# Mutating a minibinder against the ParE toxin

The target is the ParE toxin of the type II toxin-antitoxin system parDE from Chitinophagaceae.

Target sequence: MQINYTTDAFYALIQLVNYIESKNTQGAGLRWLSRFEKFLERKLKSASQIKLCNNIAFQQLNLRCIYFNEWIVAFSVYEDSVLIEALLHKSRISD

Starting binder: MTKEEELRKKLLESISDMITILKKALAALDTASGEKDLRQILVTILLLMRMFKTQAKTVGQKDDVSEEVDEYEEKAEEKYEKFKKN

Predicted starting complex, target first:
């Protein structure tokens, strides 16, 4: 299962990793990224079984959601890959 | 357009955007001062390099995209190793 990102989702990931790095000890952002990537690998093994997001706009885009800490990861499922389309703080979205 | 063709189109657009961002980050790396700014630029470059490899593999253009990405990756890793030693 390949995990891919849209430009928007990838940019959000870069900004988040750099934010964590700037607010913590050196290397914290990369350690967070390692945990995040392991989480994605584990949860997205069964990506097609994950239900659509509760948020109406994401549902209408046929996106599925998983949560890592305070972060929502919105994605779509393809034959041999997953496309991460959004990464945002849970406070930025309502159900 | 099939679902897989739509994915391929999205990933090719993303690769093009990522190359643009990478070129800007490498240019900023050459003129960066201060440890905090340099670290942020290096983290950005390393994330971009990782994602290029995955996206090139998915779209089946690993030979062409991989060669260009490998050249950038070598440059970024070399600069990062020099930074880490200082």
């Amino acid at each position: 299962m390949q995990i891919n990102y849209t430009t928007d989702a990838f940019y959000a990931l870069i900004q988040l990793v750099n934010y964590i790095e700037s607010k913590n000890t050196q290397g914290a952002g990369l350690r967070w990224l390692s945990r995040f990537e392991k989480f994605l690998e584990r949860k997205l093994k069964s990506a097609s079984q994950i239900k659509l997001c509760n948020n109406i706009a994401f549902q209408q885009l046929n996106l599925r959601c998983i949560y890592f800490n305070e972060w929502i990861v919105a994605f779509s499922v393809y034959e041999d890959s997953v496309l991460i389309e959004a990464l945002l703080h849970k406070s930025r979205i309502s159900d | 357009m099939t679902k897989e063709e739509e994915l391929r189109k999205k990933l090719l657009e993303s690769i093009s955007d990522m190359i643009t961002i990478l070129k800007k980050a490498l240019a900023a790396l050459d003129t960066a001062s201060g440890e905090k700014d340099l670290r942020q630029i290096l983290v950005t470059i390393l994330l971009l390099m990782r994602m290029f490899k995955t996206q090139a593999k998915t779209v089946g253009q690993k030979d062409d995209v991989s060669e260009e990405v490998d050249e950038y990756e070598e440059k970024a890793e070399e600069k990062y190793e020099k930074f880490k030693k200082n």

All structures and binding effects here are computational predictions, with no experimental measurements behind them.

## 1. L7F

L7F is predicted to be tolerated, with no real gain. In the binder's first helix, Leu7 rests against target Tyr78 and Leu83. Phenylalanine keeps both and reaches target Ser81. The patch seems to accept either hydrophobic shape, and the starting binder remains the working design.

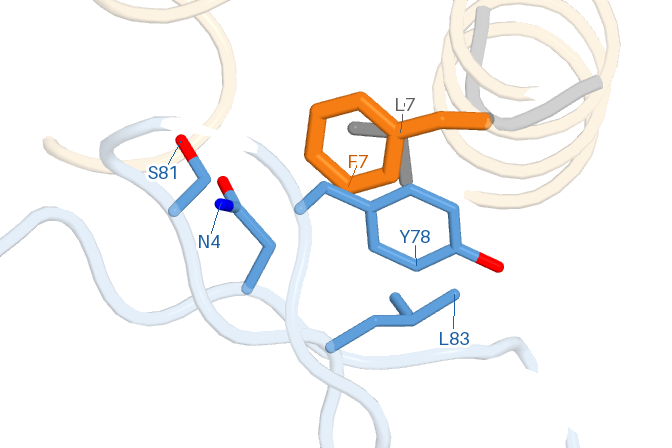
L7F beside target Tyr78, Ser81 and Leu83, with the old side chain gray, the new one orange and target residues blue. Each close-up shows one of several predicted models, with close polar atoms joined by dashes; the text goes by what most predictions agree on, which may be fewer bonds.

## 2. V43I

V43I is predicted to be advantageous and enters the working design. On the binder's second helix, Val43 touches target Leu30. Isoleucine instead lies against target Glu21, while binder Leu46 takes up the contact with Leu30. The extra carbon may help this stretch cover more of the target's helical surface.

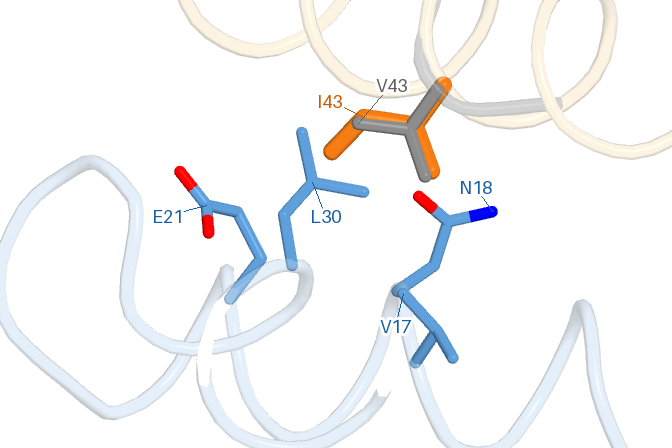
V43I among target Val17, Asn18, Glu21 and Leu30.

## 3. E35K

The charge reversal E35K is predicted to be neutral and is not kept. Binder Glu35, in the second helix, only grazes target Gln26, and lysine finds no lasting partner. Charge probably matters little this far toward the edge of the interface.

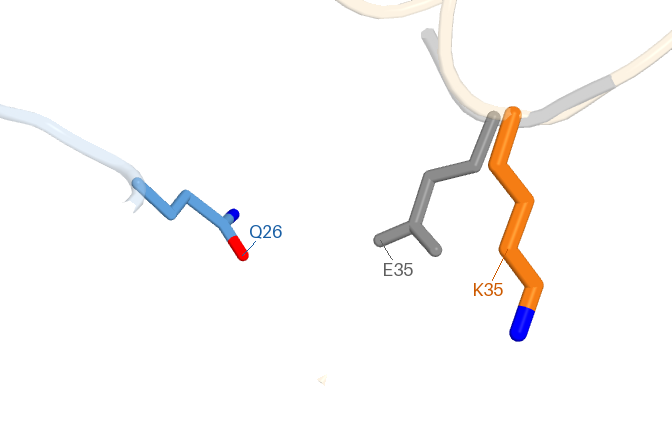
E35K near target Gln26.

## 4. L48M

The prediction for L48M is damaging, so leucine stays. Both side chains reach from the second helix to target Phe10 and Ile14, and the contacts do not explain the loss. One possibility is that branched leucine fits this hydrophobic surface with less cost in flexibility than methionine.

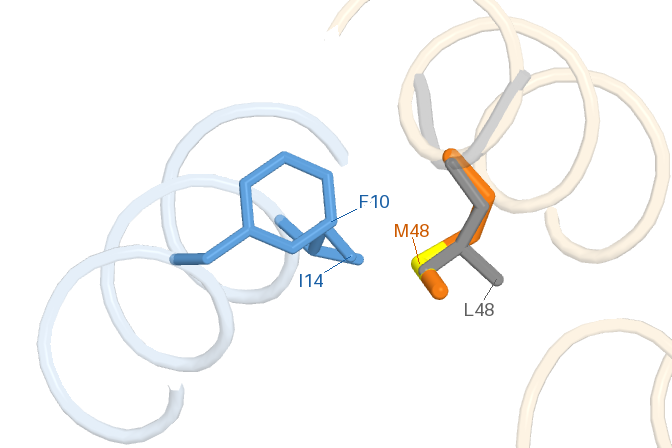
L48M beside target Phe10 and Ile14.

## 5. S14L

S14L is predicted to be strongly damaging and is dropped. Binder Ser14, in the first helix, hydrogen-bonds to target Thr7 and the backbone of target Tyr5. Leucine replaces those bonds with a nonpolar contact to Thr7. Binder Asp17 also loses its hold on Thr7, and binder Leu48 parts from target Ile14. The damage may come from leucine unsettling these neighbours as well as removing the hydroxyl.

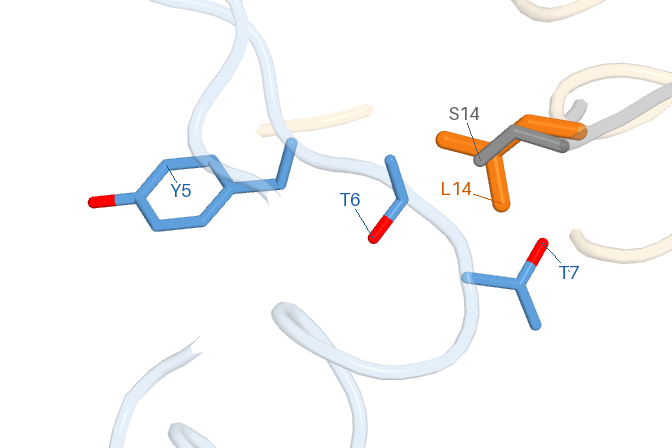
S14L alongside target Tyr5, Thr6 and Thr7.

## 6. K10T

K10T is predicted to be tolerated, leaving the working design unchanged. At this stage, Lys10 in the binder's first helix only brushes target Tyr78, Leu83 and Glu85. Threonine is similarly loose against target Thr6 and Leu83, so shortening the side chain appears to sacrifice little.

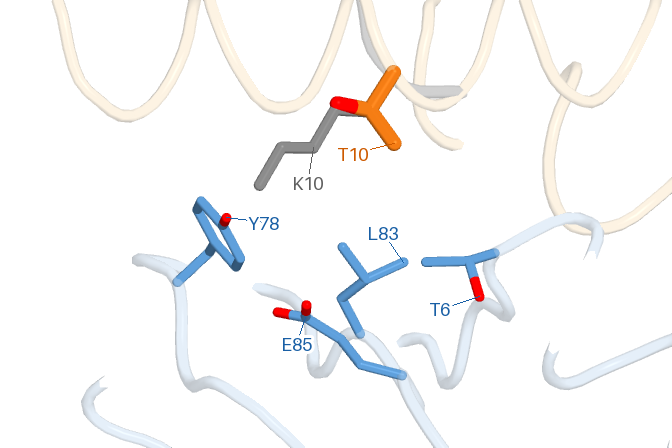
K10T near target Thr6, Tyr78, Leu83 and Glu85.

## 7. M51Q

Predicted to be advantageous, M51Q joins V43I in the working design. Like methionine, glutamine extends from the second helix onto target Tyr5 and Phe10. Elsewhere, binder Ser14 gains hydrogen bonding with target Thr7 and binder Ile21 meets target Tyr11, although binder Leu46 leaves target Leu30. A slender side chain with an amide tip may suit a site where aromatic rings adjoin the polar backbone of a target strand.

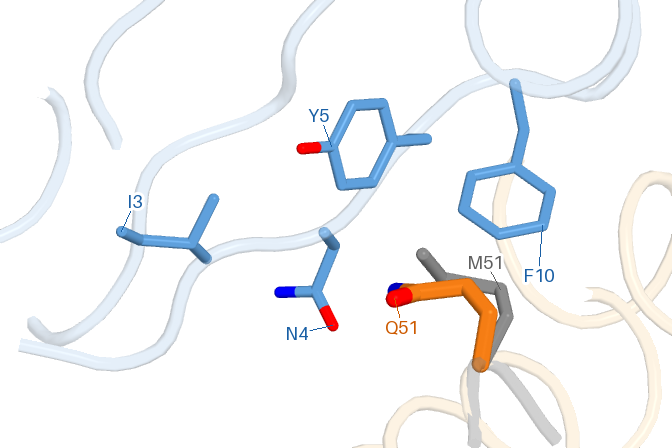
M51Q beside target Ile3, Asn4, Tyr5 and Phe10.

## 8. K84M

No appreciable change is predicted for K84M, which is not adopted. Binder Lys84 lies in the third helix without a stable target contact. Methionine merely skims target Gln26, probably burying too little surface to matter.

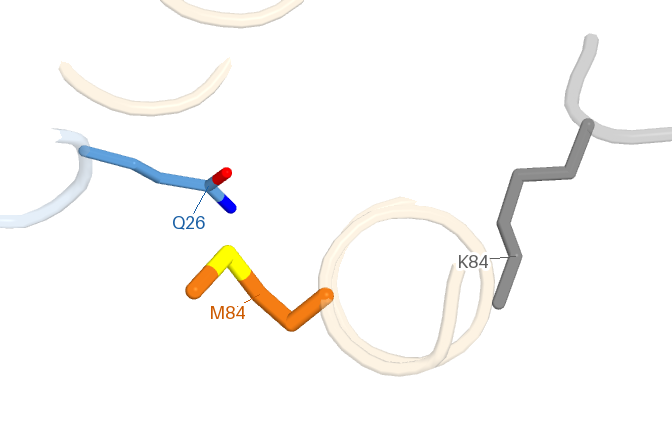
K84M near target Gln26, with the old binder overlaid on the new pose.

## 9. S14I, Q40L and T54V

Together, S14I, Q40L and T54V are predicted to be advantageous, and all are carried forward. Binder Ile14 gives up serine's hydrogen bonds to target Tyr5 and Thr7 and settles against target Thr6. In the second helix, Leu40 preserves glutamine's packing and backbone hydrogen bond with target Asn18 and adds contact with target Glu21. Binder Thr54 rests on target Gln2, whereas valine only brushes that strand. Binder Lys36 also engages target Ser22, and binder Ile43 reaches target Leu30.

Better packing along the target helices may outweigh the lost bonds, but no single mutation can take the credit. Serine is evidently dispensable at position 14. The contrast with S14L could reflect isoleucine's different branching or compensation by the other mutations.

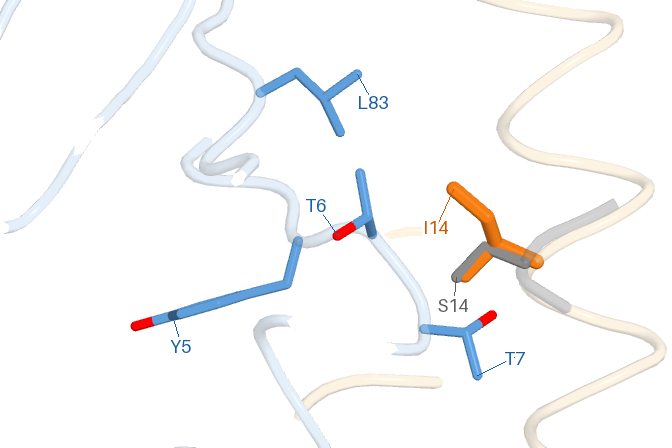
S14I with target Tyr5, Thr6, Thr7 and Leu83.

## 10. L7F, K10R and Q55A

The combination of L7F, K10R and Q55A is predicted to be tolerated but is not retained. Binder Phe7 again adds target Ser81, and Arg10 replaces lysine's glancing contacts with a salt bridge to target Glu85. In the second helix, Ala55 loses glutamine's packing on target Asn4 and its bond to the target Tyr5 backbone, though its own backbone bonds to Asn4. Binder Thr58 also stops packing against Asn4. Gains and losses may cancel.

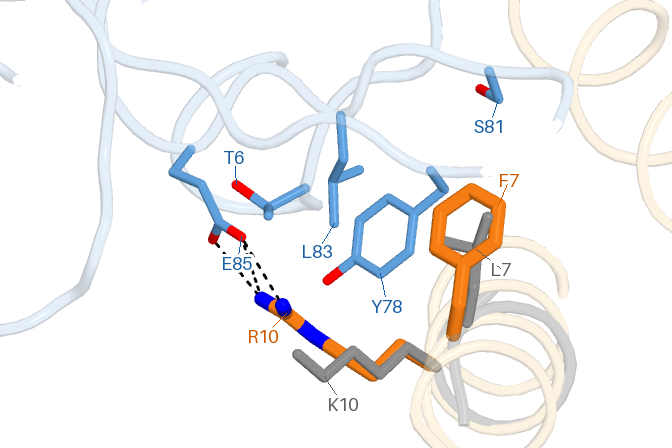
L7F and K10R near target Tyr78, Ser81, Leu83 and Glu85.

## 11. I14S, T44L and L47E

The variant carrying I14S, T44L and L47E is predicted to be severely damaging and is discarded. In the working design, binder Ile14 touches target Thr6, while binder Thr44 lies against target Ile14 and hydrogen-bonds to target Asn18. Binder Leu47 nestles among target Phe10, Ile14, Val17 and Leu33.

The variant cannot be placed reliably on the target, so its contacts are unknown. Burying a glutamate charge in that hydrophobic patch is a plausible cause, but its effect cannot be separated from those of the other mutations.

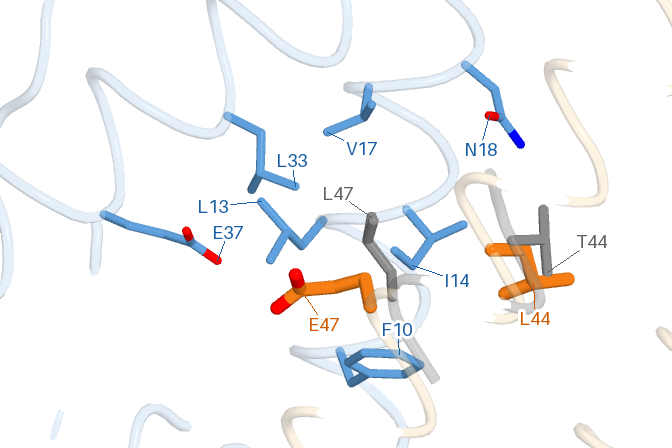
L47E and T44L with target Phe10, Ile14, Val17, Asn18 and Leu33.

## 12. Q51Y

Q51Y is predicted to be damaging, and glutamine remains. Binder Gln51 now hydrogen-bonds to the backbone of target Ile3 while lying against target Tyr5 and Phe10. Tyrosine keeps the aromatic contacts, reaches target Leu13 and bonds to target Glu37, but forfeits the bond to Ile3. The added contacts apparently fail to repay that loss or the cost of fitting a rigid ring.

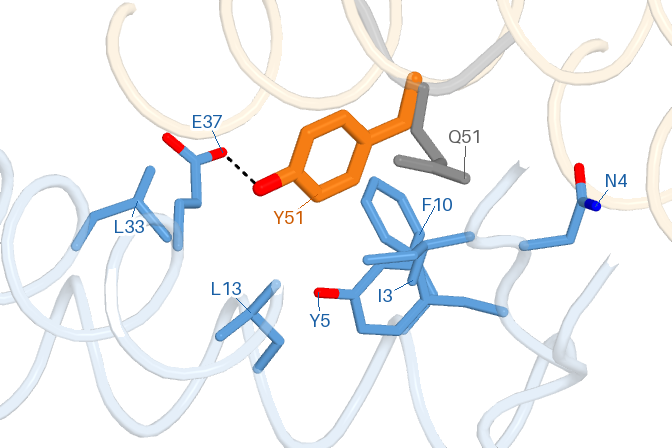
Q51Y among target Ile3, Tyr5, Phe10, Leu13 and Glu37.

## 13. K9V

For K9V the prediction is neutral, and the working design keeps lysine. Neither side chain at this first-helix position makes persistent contact with the target, which probably explains the indifference.

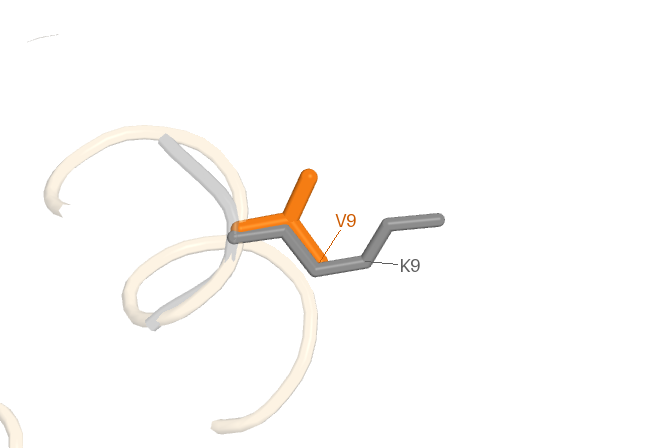
K9V, with no target residue close enough to be drawn.

## 14. K84M

On the updated working design, K84M is again predicted to be tolerated and is again left out. Neither lysine nor methionine engages the target steadily, so a hydrophobic side chain on this part of the third helix seems to offer nothing.

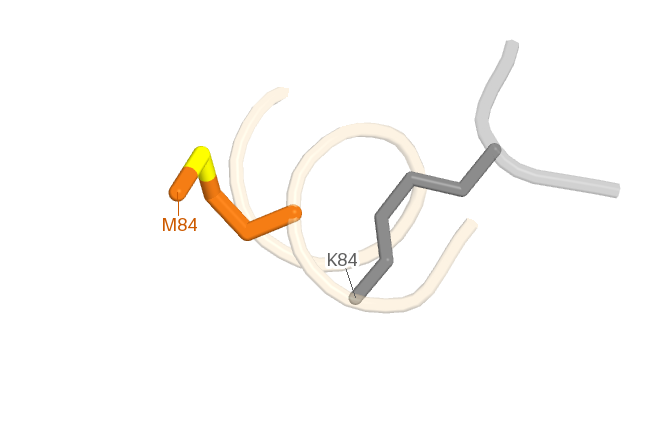
K84M with the old binder overlaid on the new pose and no target residue near enough to show.

## 15. L11Y, R39T and L47I

L11Y, R39T and L47I are jointly predicted to be strongly damaging, and none is kept. Binder Leu11 lies on target Asn4, whereas tyrosine bonds to target Ser81 and touches target Leu83. Earlier in the first helix, binder Lys3 and Glu4 lose their grip on target Val77, Tyr78 and Glu79. Binder Thr39 touches target Glu21 but lacks arginine's salt bridge to it and its contact with target Gln26. Binder Ile47 keeps leucine's hydrophobic partners. The lost polar anchors are likely contributors, though a poorer fit at position 47 is also possible.

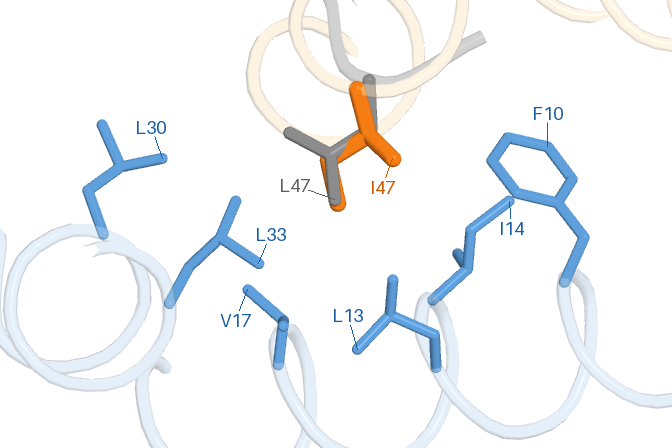
L47I among target Phe10, Ile14, Val17 and Leu33.

## 16. T44I, L48V and Q51W

Combining T44I, L48V and Q51W is predicted to be very damaging, so the working design stands. Binder Ile44 still touches target Ile14 but cannot make threonine's hydrogen bond to target Asn18. The shorter Val48 keeps target Phe10 and loses target Ile14. Binder Trp51 reaches target Leu13 and Leu33 but gives up the bond to the target Ile3 backbone. Taken together, these changes suggest that added hydrophobic surface cannot replace shape matching and well-placed polar groups.

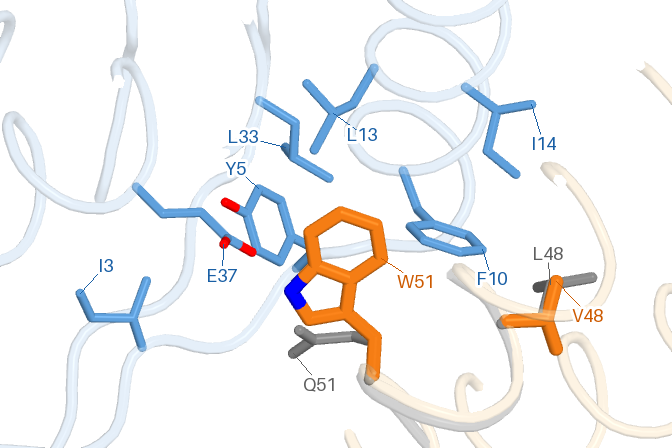
Q51W and L48V with target Ile3, Tyr5, Phe10, Leu13, Ile14 and Leu33.

## 17. I43K

I43K is predicted to be severely damaging and is set aside. Binder Ile43 lies against target Glu21 and Leu30. Lysine keeps the Leu30 contact and forms a salt bridge to Glu21, but binder Arg39 loses its own bridge to that glutamate. The backbone bond from binder Leu40 to target Asn18 also disappears, as does the contact between binder Leu47 and target Phe10. Lysine seems to compete for a charge that is already paired, disturbing the surrounding fit.

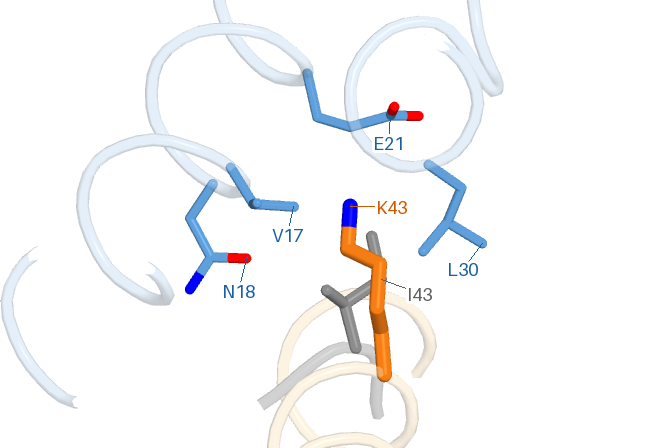
I43K among target Val17, Asn18, Glu21 and Leu30.

## 18. E4G, L11K and K57E

The prediction for E4G, L11K and K57E together is strongly damaging, and they are not carried forward. Binder Glu4 bonds to the backbone of target Glu79 despite their like charges, and glycine removes the contact along with any repulsion. Binder Lys11 only skims the target strands where leucine sits on Asn4. Binder Glu57 loses lysine's faint touch with target Gln2.

Binder Leu7, Ile43 and Gln51 also lose contacts with target Leu83, Leu30 and Ile3, respectively. This suggests a general loosening that cannot be assigned to one mutation.

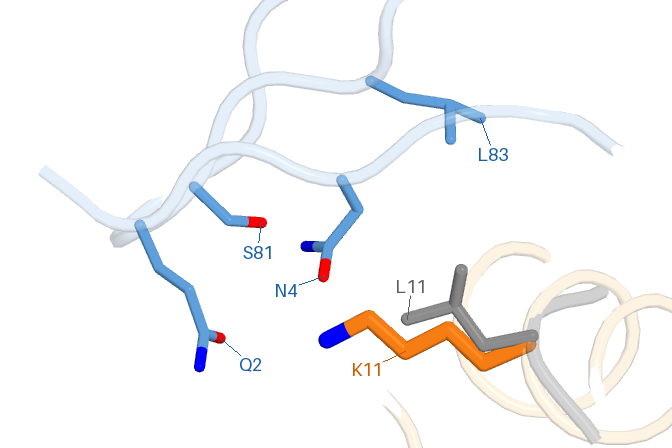
L11K near target Gln2, Asn4, Ser81 and Leu83.

## The final design and what the target wants

The best design is variant 9, which carries S14I, Q40L, V43I, M51Q and T54V. It is predicted to be far better than the starting binder, and its interface is modelled with confidence.

Final binder: MTKEEELRKKLLEIISDMITILKKALAALDTASGEKDLRLILITILLLMRQFKVQAKTVGQKDDVSEEVDEYEEKAEEKYEKFKKN

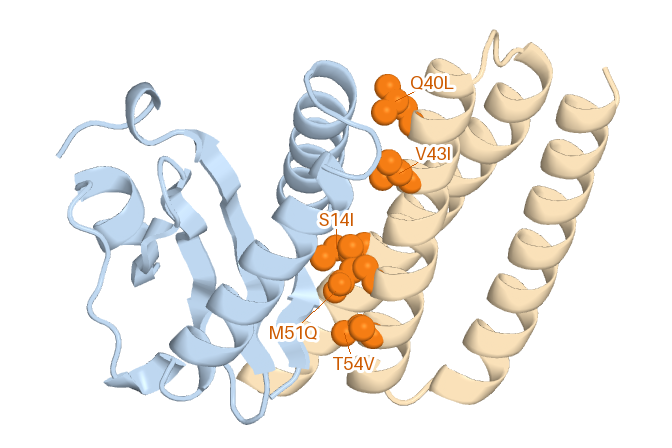
The final complex, with the target pale blue, the binder pale orange and side chains that differ from the start as orange spheres.

The predictions favor a closely fitted aliphatic face on the binder's second helix. Leu47 and Leu48 cover the patch around target Phe10 and Ile14, while binder Leu40 and Ile43 extend the packing toward target Asn18, Glu21 and Leu30. Polar partners border this face: binder Arg39 pairs with target Glu21, Arg50 with target Glu37 and Thr44 with target Asn18. Glutamine is the preferred residue tried at binder position 51, where it joins Gln55 and Thr58 in bonding to the target's first strand.

On the first helix, the favored design holds target Val77 to Glu79 through Lys3 and Glu4, and bonds to target Thr7 through Asp17. Hydrophobic side chains at binder positions 7, 11, 14 and 18 complete the surface, with leucine or phenylalanine accepted at 7. Several of these roles rest on modelled contacts or combined mutations alone.

The predictions argue against lysine at 43, methionine at 48, tyrosine at 51 and a lone serine-to-leucine change at 14. Less directly, they disfavor a charge at 47 and removal of the polar anchors. Mutations tried at the peripheral positions 9, 10, 35 and 84 bring no predicted benefit.